Minibinder mutations against Vibrio ribonuclease H

This site on Vibrio ribonuclease H poses a problem of mixed chemistry. A phenylalanine lies among charged side chains and loop backbone, so a binder has to cover a nonpolar ring while accommodating the polar groups around it. None of these binders has been made or tested, and all structures and outcomes are predictions.

The target sequence: MTQARCSIYIGVSVYKDQGAIGIAVYDDTQTLSGSHRLLIDRPTDSAELELIACIEGLRYAIDGDVIYSSSDFCVRGYNEWLDDWKRRGWRKSDKKPVAYRQLWQLVDEERSKKFVDVRKLRSSPELDLAYRLAKEELEEEAH

The starting binder, a helical protein of 77 residues: LEELERKYAEEGTLEGFKKLVIYALDVVPENGTREQFEELRVLARKLKEEAKTEKEYREAIREIAAFVRKVLEEAAQ

The predicted pose of the binder on its target:
């Protein structure tokens, strides 16, 4: 059975010592076809959460899907920095280790398995839903 | 298309091949049929699994470009 090309929107939420991610999936008619949310029940930050959300989005995605993120860190890392980091042995131009190196290695592992693009999107109703899913997960499941 | 094919064929790398495929997966839904999009998915997966050498990646890039060109030519009719 053929599967529709989907647009996958990722969002995050952080409060105190916890975080969550939200993922909203729209099919090729722009109809919501799936959603996911996950509690990250440990101290974290937005950058870490954006990478975790990207990884979960990549694991969900199939060839031809697009992931949308508002995170410059996530999008630019995926499209501009990751290949260069691999060539340099995972060190930045100043020779310091790449921040969140292990998560970036997971991103690389997942993206290598399939043909998925990650694009910057500053705001949209679909992206707002992904952020709302993350916030609701925190409010419902966090202590 | 011709500019991207030339650029990536000179590289002959998995990275270049993937970038062309992602371009193709963006173009074919706008210009072709759902069946053609599925054909592209199957072709791209096959080529990714088979190619190992620079020469094989260049051939794979040419195959993807040819597929897209055919879709665009048919759409222009």
């Amino acid at each position: 059975m053929t599967q529709a090309r989907c647009s996958i929107y990722i969002g995050v939420s952080v409060y105190k010592d916890q975080g969550a991610i939200g993922i909203a999936v729209y099919d090729d008619t722009q109809t919501l076809s799936g959603s996911h949310r996950l509690l990250i029940d440990r101290p974290t930050d937005s950058a870490e959460l954006e990478l975790i959300a990207c990884i979960e989005g990549l694991r969900y995605a199939i060839d031809g899907d697009v992931i949308y993120s508002s995170s410059d860190f996530c999008v630019r890392g995926y499209n501009e920095w990751l290949d260069d980091w691999k060539r340099r042995g995972w060190r930045k131009s100043d020779k310091k280790p790449v921040a969140y190196r292990q998560l970036w290695q997971l991103v690389d592992e997942e993206r290598s398995k399939k043909f998925v693009d990650v694009r910057k999107l500053r705001s949209s109703p679909e992206l707002d839903l992904a952020y709302r899913l993350a916030k609701e997960e925190l409010e419902e499941e966090a202590h | 298309l011709e500019e991207l094919e030339r650029k990536y064929a000179e590289e002959g790398t998995l990275e270049g091949f993937k970038k062309l495929v992602i371009y193709a997966l963006d173009v074919v839904p706008e210009n072709g049929t759902r069946e053609q999009f599925e054909e592209l998915r199957v072709l791209a997966r096959k080529l990714k699994e088979e190619a190992k050498t620079e020469k094989e990646y260049r051939e794979a890039i040419r195959e993807i470009a040819a597929f897209v060109r055919k879709v665009l030519e048919e759409a222009a009719q």

Binder helices 2 and 3 form the interface. Binder F17, K18, V21, I22, L25, A44 and K48 surround target F115, while binder D26 forms salt bridges with target R5 and R119. Each step mutates the best design so far and is compared with it.

Step 1. F to V at position 17, with A to Y at position 44: a far worse binder, by prediction. Both original residues touch target F115, and the variant has no reliable bound pose. Valine may leave a gap or tyrosine may crowd the ring, but the effects cannot be separated.

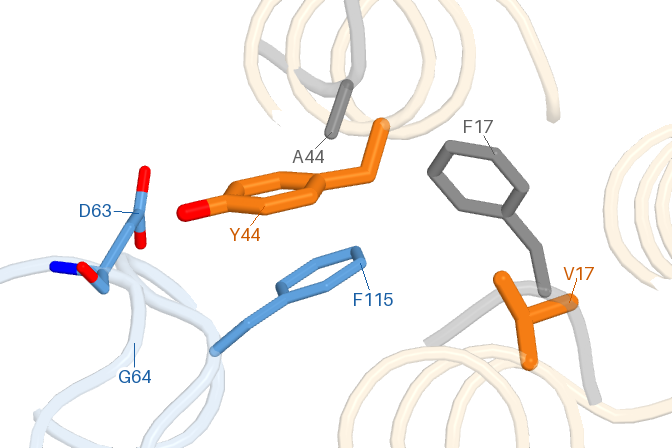
F to V at position 17 and A to Y at position 44 near target F115, with old side chains gray, new ones orange and target residues blue. Each close-up shows one of several predicted models, with close polar atoms joined by dashes; the text follows the consensus of the predictions, so the two can differ.

Step 2. Carrying E to Y at position 15 and K to A at position 18, the binder is predicted to bind less well. Y15 removes a negative charge near target D83 and hydrogen bonds to the backbone of target N79. A18 still touches F115 but loses the lysine's hydrogen bond to the target R111 backbone. Either mutation could be responsible.

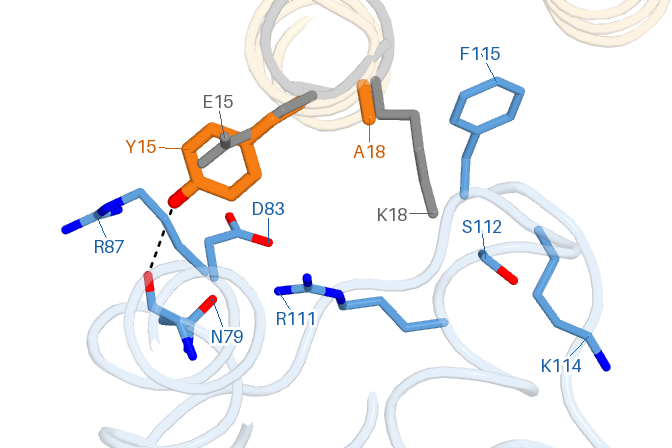
E to Y at position 15 and K to A at position 18, with target N79, D83, R111 and F115.

Step 3. L to D at position 25, with R to N at position 41, is a large predicted loss for binding. L25 lies against target G64 and F115, and R41 hydrogen bonds to the backbone of target Q3 and D63. No dependable pose remains. Aspartate is costly to bury, and asparagine probably lacks the arginine's reach.

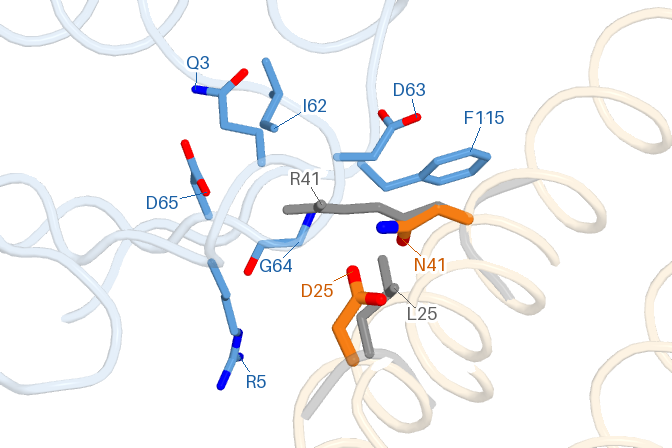
L to D at position 25 and R to N at position 41, laid onto the earlier pose near target Q3, D63 and F115.

Step 4. For binding to the target, I to R at position 22 with E to K at position 50 is predicted to be very harmful. R22 gains a salt bridge with target D117 but gives up the isoleucine's contact with F115, apparently a poor trade. Position 50 has no lasting target contact in either form.

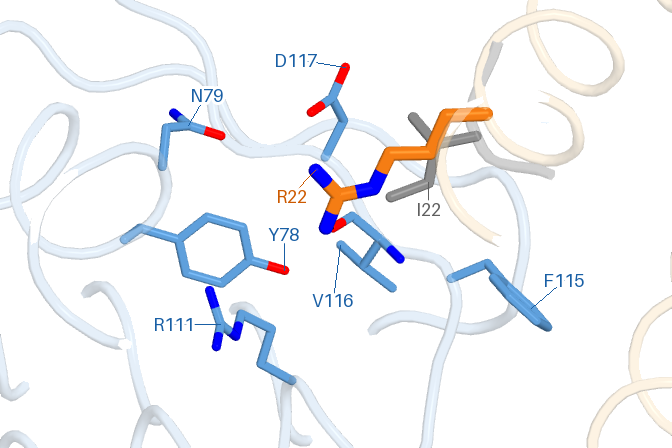
I to R at position 22, with target F115, V116 and D117.

Step 5. E to D at position 38: essentially no change in predicted binding. The glutamate rests against target T2, while the shorter aspartate only grazes target M1, so this contact seems to matter little. E38 stays.

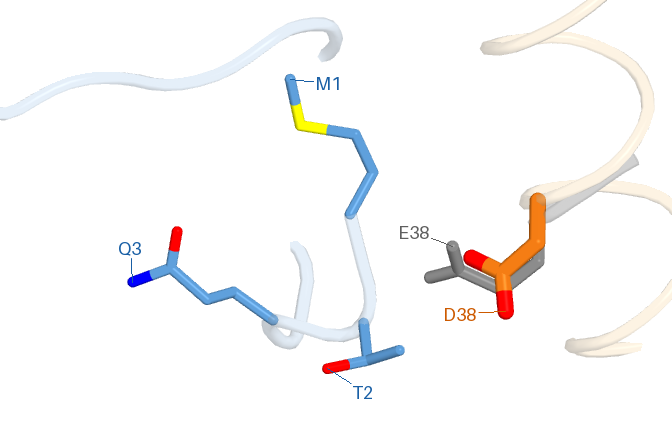
E to D at position 38, with target M1, T2 and Q3.

Step 6. Carrying L to M at position 1, the binder is improved in predicted binding. Neither residue has a stable contact with the target. Binder R34 now touches target T2, but the contacts do not really explain the gain. This becomes the best design so far.

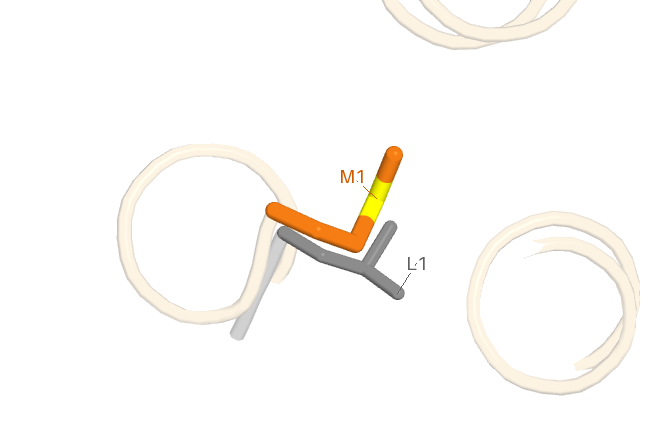
L to M at position 1, with no target residue close enough to draw.

Step 7. F to Y at position 37 is predicted to be about neutral for binding. Either ring lies against target R5, and the hydroxyl finds no evident partner. F37 stays.

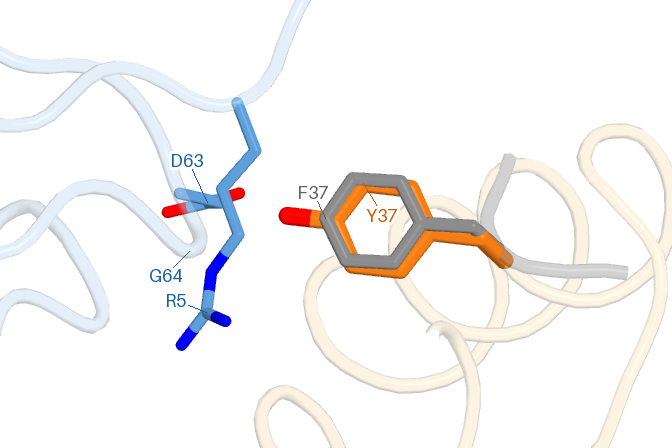
F to Y at position 37, with target R5, D63 and G64.

Step 8. For binding, E to L at position 38 with R to S at position 41 is computed to be very harmful. Position 38 only brushes the target's N-terminus, before and after. S41 loses the backbone hydrogen bonds to target Q3 and D63 and the contact with I62, making it the likelier cause.

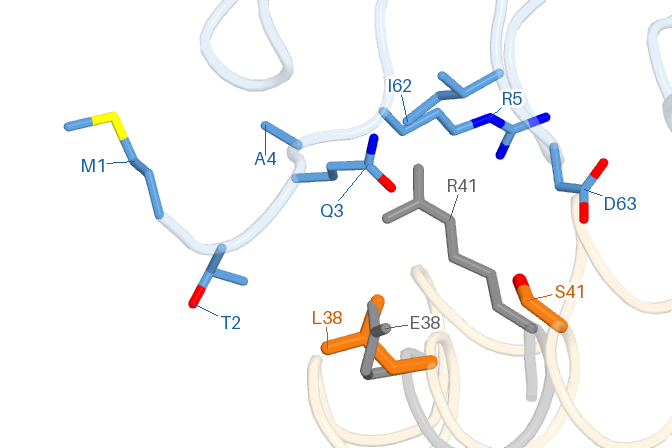
E to L at position 38 and R to S at position 41, with target T2, Q3, I62 and D63.

Step 9. K to S at position 18, with L to F at position 25: a better binder, by prediction. S18 keeps contact with target F115 but loses the bond to R111, which is evidently dispensable here. F25 adds target D63 to the leucine's contacts with G64 and F115, and its backbone hydrogen bonds to target R5. Binder R41 also gains a salt bridge with target D65. The larger ring may fill the space better, though neither mutation is tried alone. Both are kept.

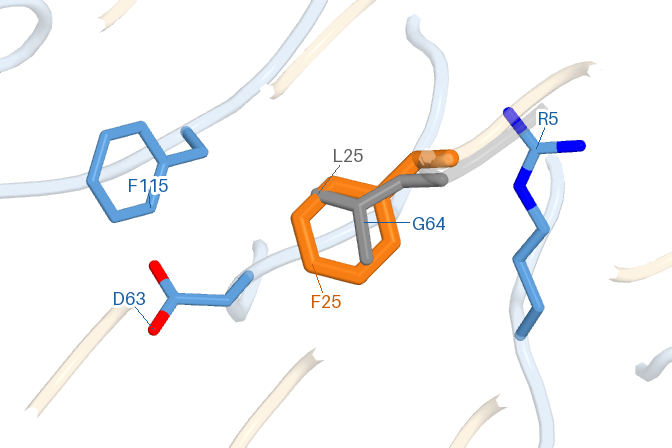
L to F at position 25, with target R5, D63, G64 and F115.

Step 10. Carrying E to K at position 10 and F to Y at position 37, the binder is about unchanged in predicted binding. Position 10, on helix 1, makes no regular target contact with either charge, and tyrosine again matches phenylalanine against target R5. Neither is kept.

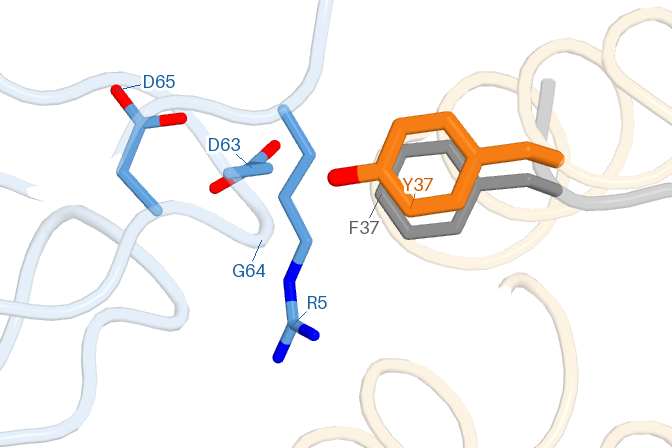
F to Y at position 37, with target R5, D63, G64 and D65.

Step 11. L to K at position 14, with R to K at position 41, is a large predicted loss. K14 makes a faint new contact with target S112. K41 keeps the hydrogen bond to target Q3 but loses I62, D63 and D65, and binder R34 loses its salt bridge with target D28. Lysine's amine probably cannot serve as many partners as arginine's branched guanidinium group.

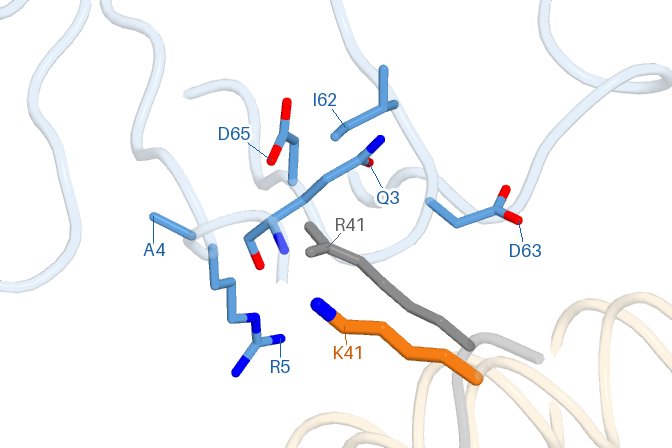
R to K at position 41, with target Q3, I62, D63 and D65.

Step 12. For binding, I to R at position 22 with A to S at position 51 is predicted to be harmful. Arginine again pairs with target D117, at the expense of contact with F115 and V116. Loop position 51 has no consistent target contact, so suspicion again falls on position 22.

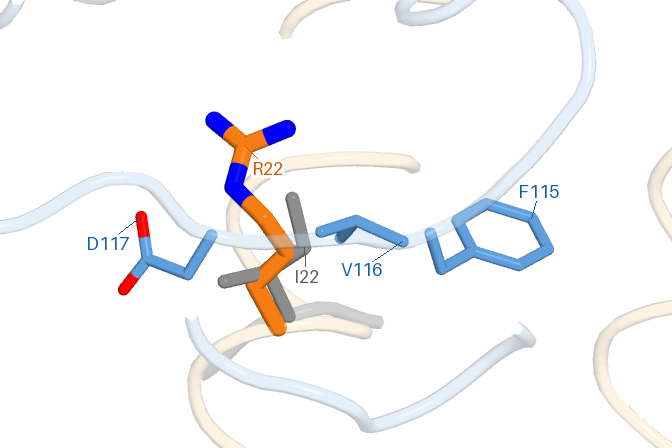
I to R at position 22, with target F115, V116 and D117.

Step 13. E to D at position 15, with I to L at position 22: little change in predicted binding. D15 leaves a negative charge near target D83, and L22 retains the contacts with F115, V116 and D117. Neither is kept, but position 22 appears to accept either nonpolar shape.

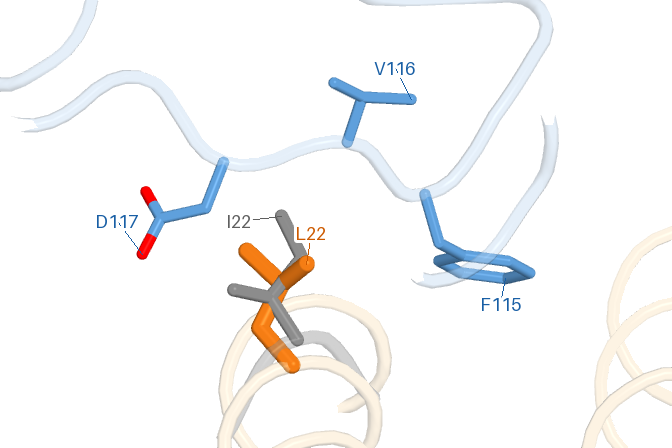
I to L at position 22, with target F115, V116 and D117.

Step 14. Carrying L to K at position 14 and P to E at position 29, the binder is predicted to bind better. K14 just reaches target S112. E29 touches target R5, as the proline does, but brings a like charge near D28. Binder R34 gains contact with target A4 and binder F37 with G64, while F25 loses its backbone bond to R5. These mixed changes do not clearly explain the gain. Both mutations are kept, and tolerance of K14 here points to K41 as the trouble in step 11.

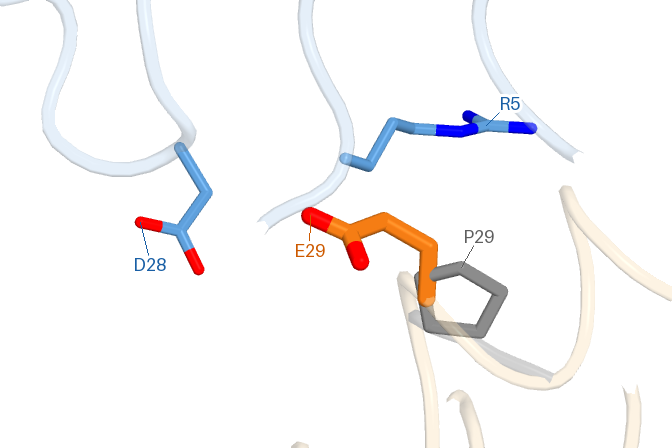
P to E at position 29, with target R5 and D28.

Step 15. D to P at position 26, with R to V at position 41, is a large predicted loss. P26 touches target R5 but forfeits the salt bridges with R5 and R119, and proline may distort the helix. V41 merely rests against target Q3. New salt bridges elsewhere, including binder E15 with target K86 and binder K19 with target D83, do not compensate.

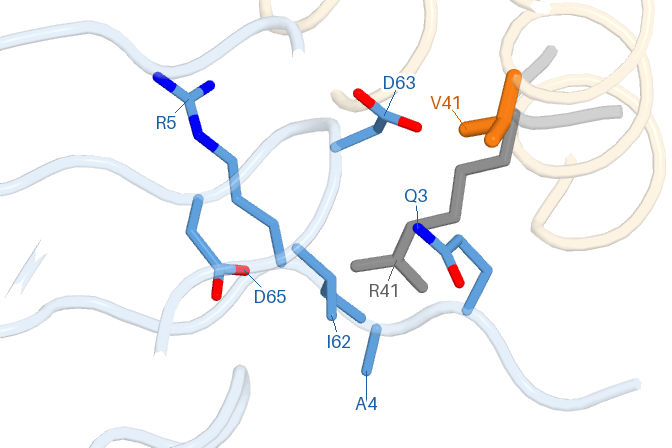
R to V at position 41, with target Q3, I62, D63 and D65.

Step 16. For binding, F to L at position 25 with R to M at position 41 is predicted to be very harmful. L25 now only skims target R5, G64 and F115. M41 reaches target D63 but loses the hydrogen bonds and the salt bridge with D65. Since leucine serves in earlier designs, the missing arginine is probably the larger cost.

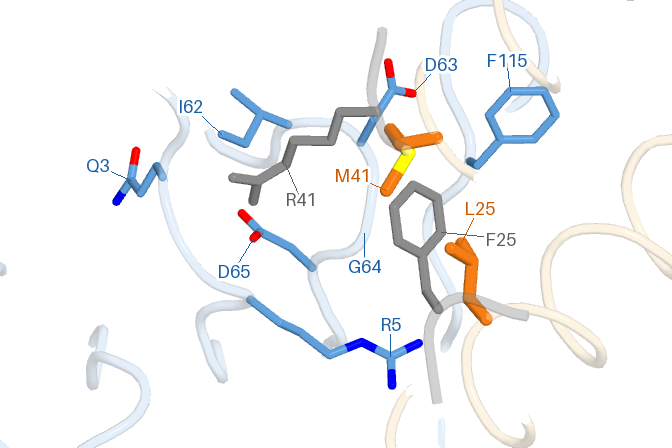
F to L at position 25 and R to M at position 41, with target D63, G64, D65 and F115.

Step 17. E to I at position 29, with A to R at position 44: a far worse binder, by prediction. The contacts of E29 with target R5 and of A44 with target F115 give way to no credible pose. As in step 1, a bulky residue at position 44 may leave no room for F115, though I29 could contribute.

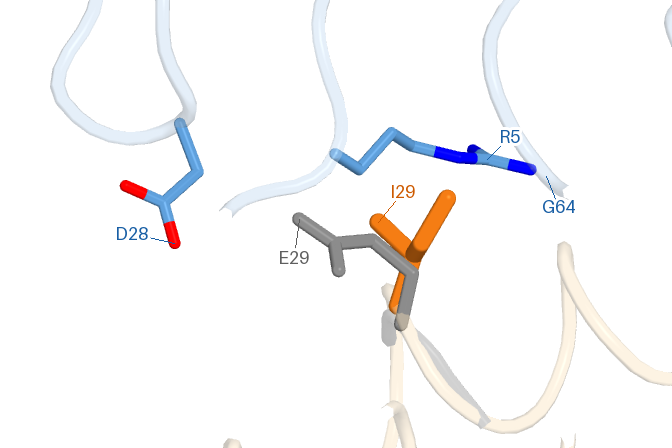
E to I at position 29, laid onto the earlier pose near target R5, D28 and G64.

The best design overall comes from step 14 and carries M1, K14, S18, F25 and E29. It is predicted to bind far better than the start, with a confidently modelled interface.

Its sequence: MEELERKYAEEGTKEGFSKLVIYAFDVVEENGTREQFEELRVLARKLKEEAKTEKEYREAIREIAAFVRKVLEEAAQ

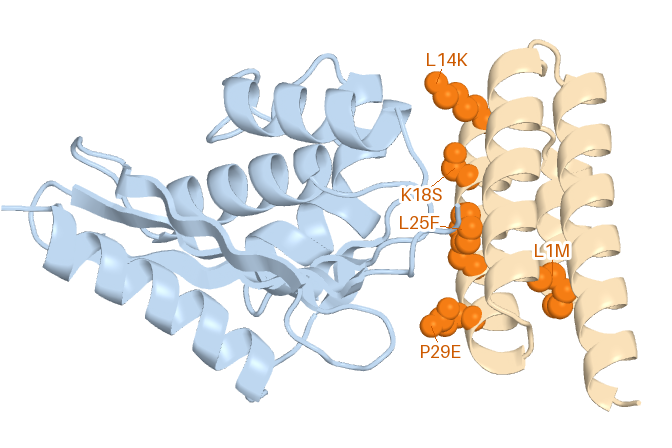
The final complex, with the target pale blue, the binder pale orange and side chains that differ from the start as orange spheres.

The predictions favor a close, largely nonpolar enclosure of target F115: binder F17 and V21, isoleucine or leucine at position 22, phenylalanine at 25 and a small alanine at 44. They also favor arginine at position 41, which meets the backbone of target Q3 and D63 and the charge of D65. Every variant replacing it is predicted to bind far worse, although each carries a second mutation.

Around this core, the best model pairs binder D26 with target R5 and R119, R34 with D28, and R45 with D63, while binder K48 bonds to the target S112 backbone. Position 37 accepts phenylalanine or tyrosine against target R5, and position 38 either acid. The predictions argue against bulk at position 44, charge at 22 or 25, and anything but arginine at 41, even when new salt bridges appear.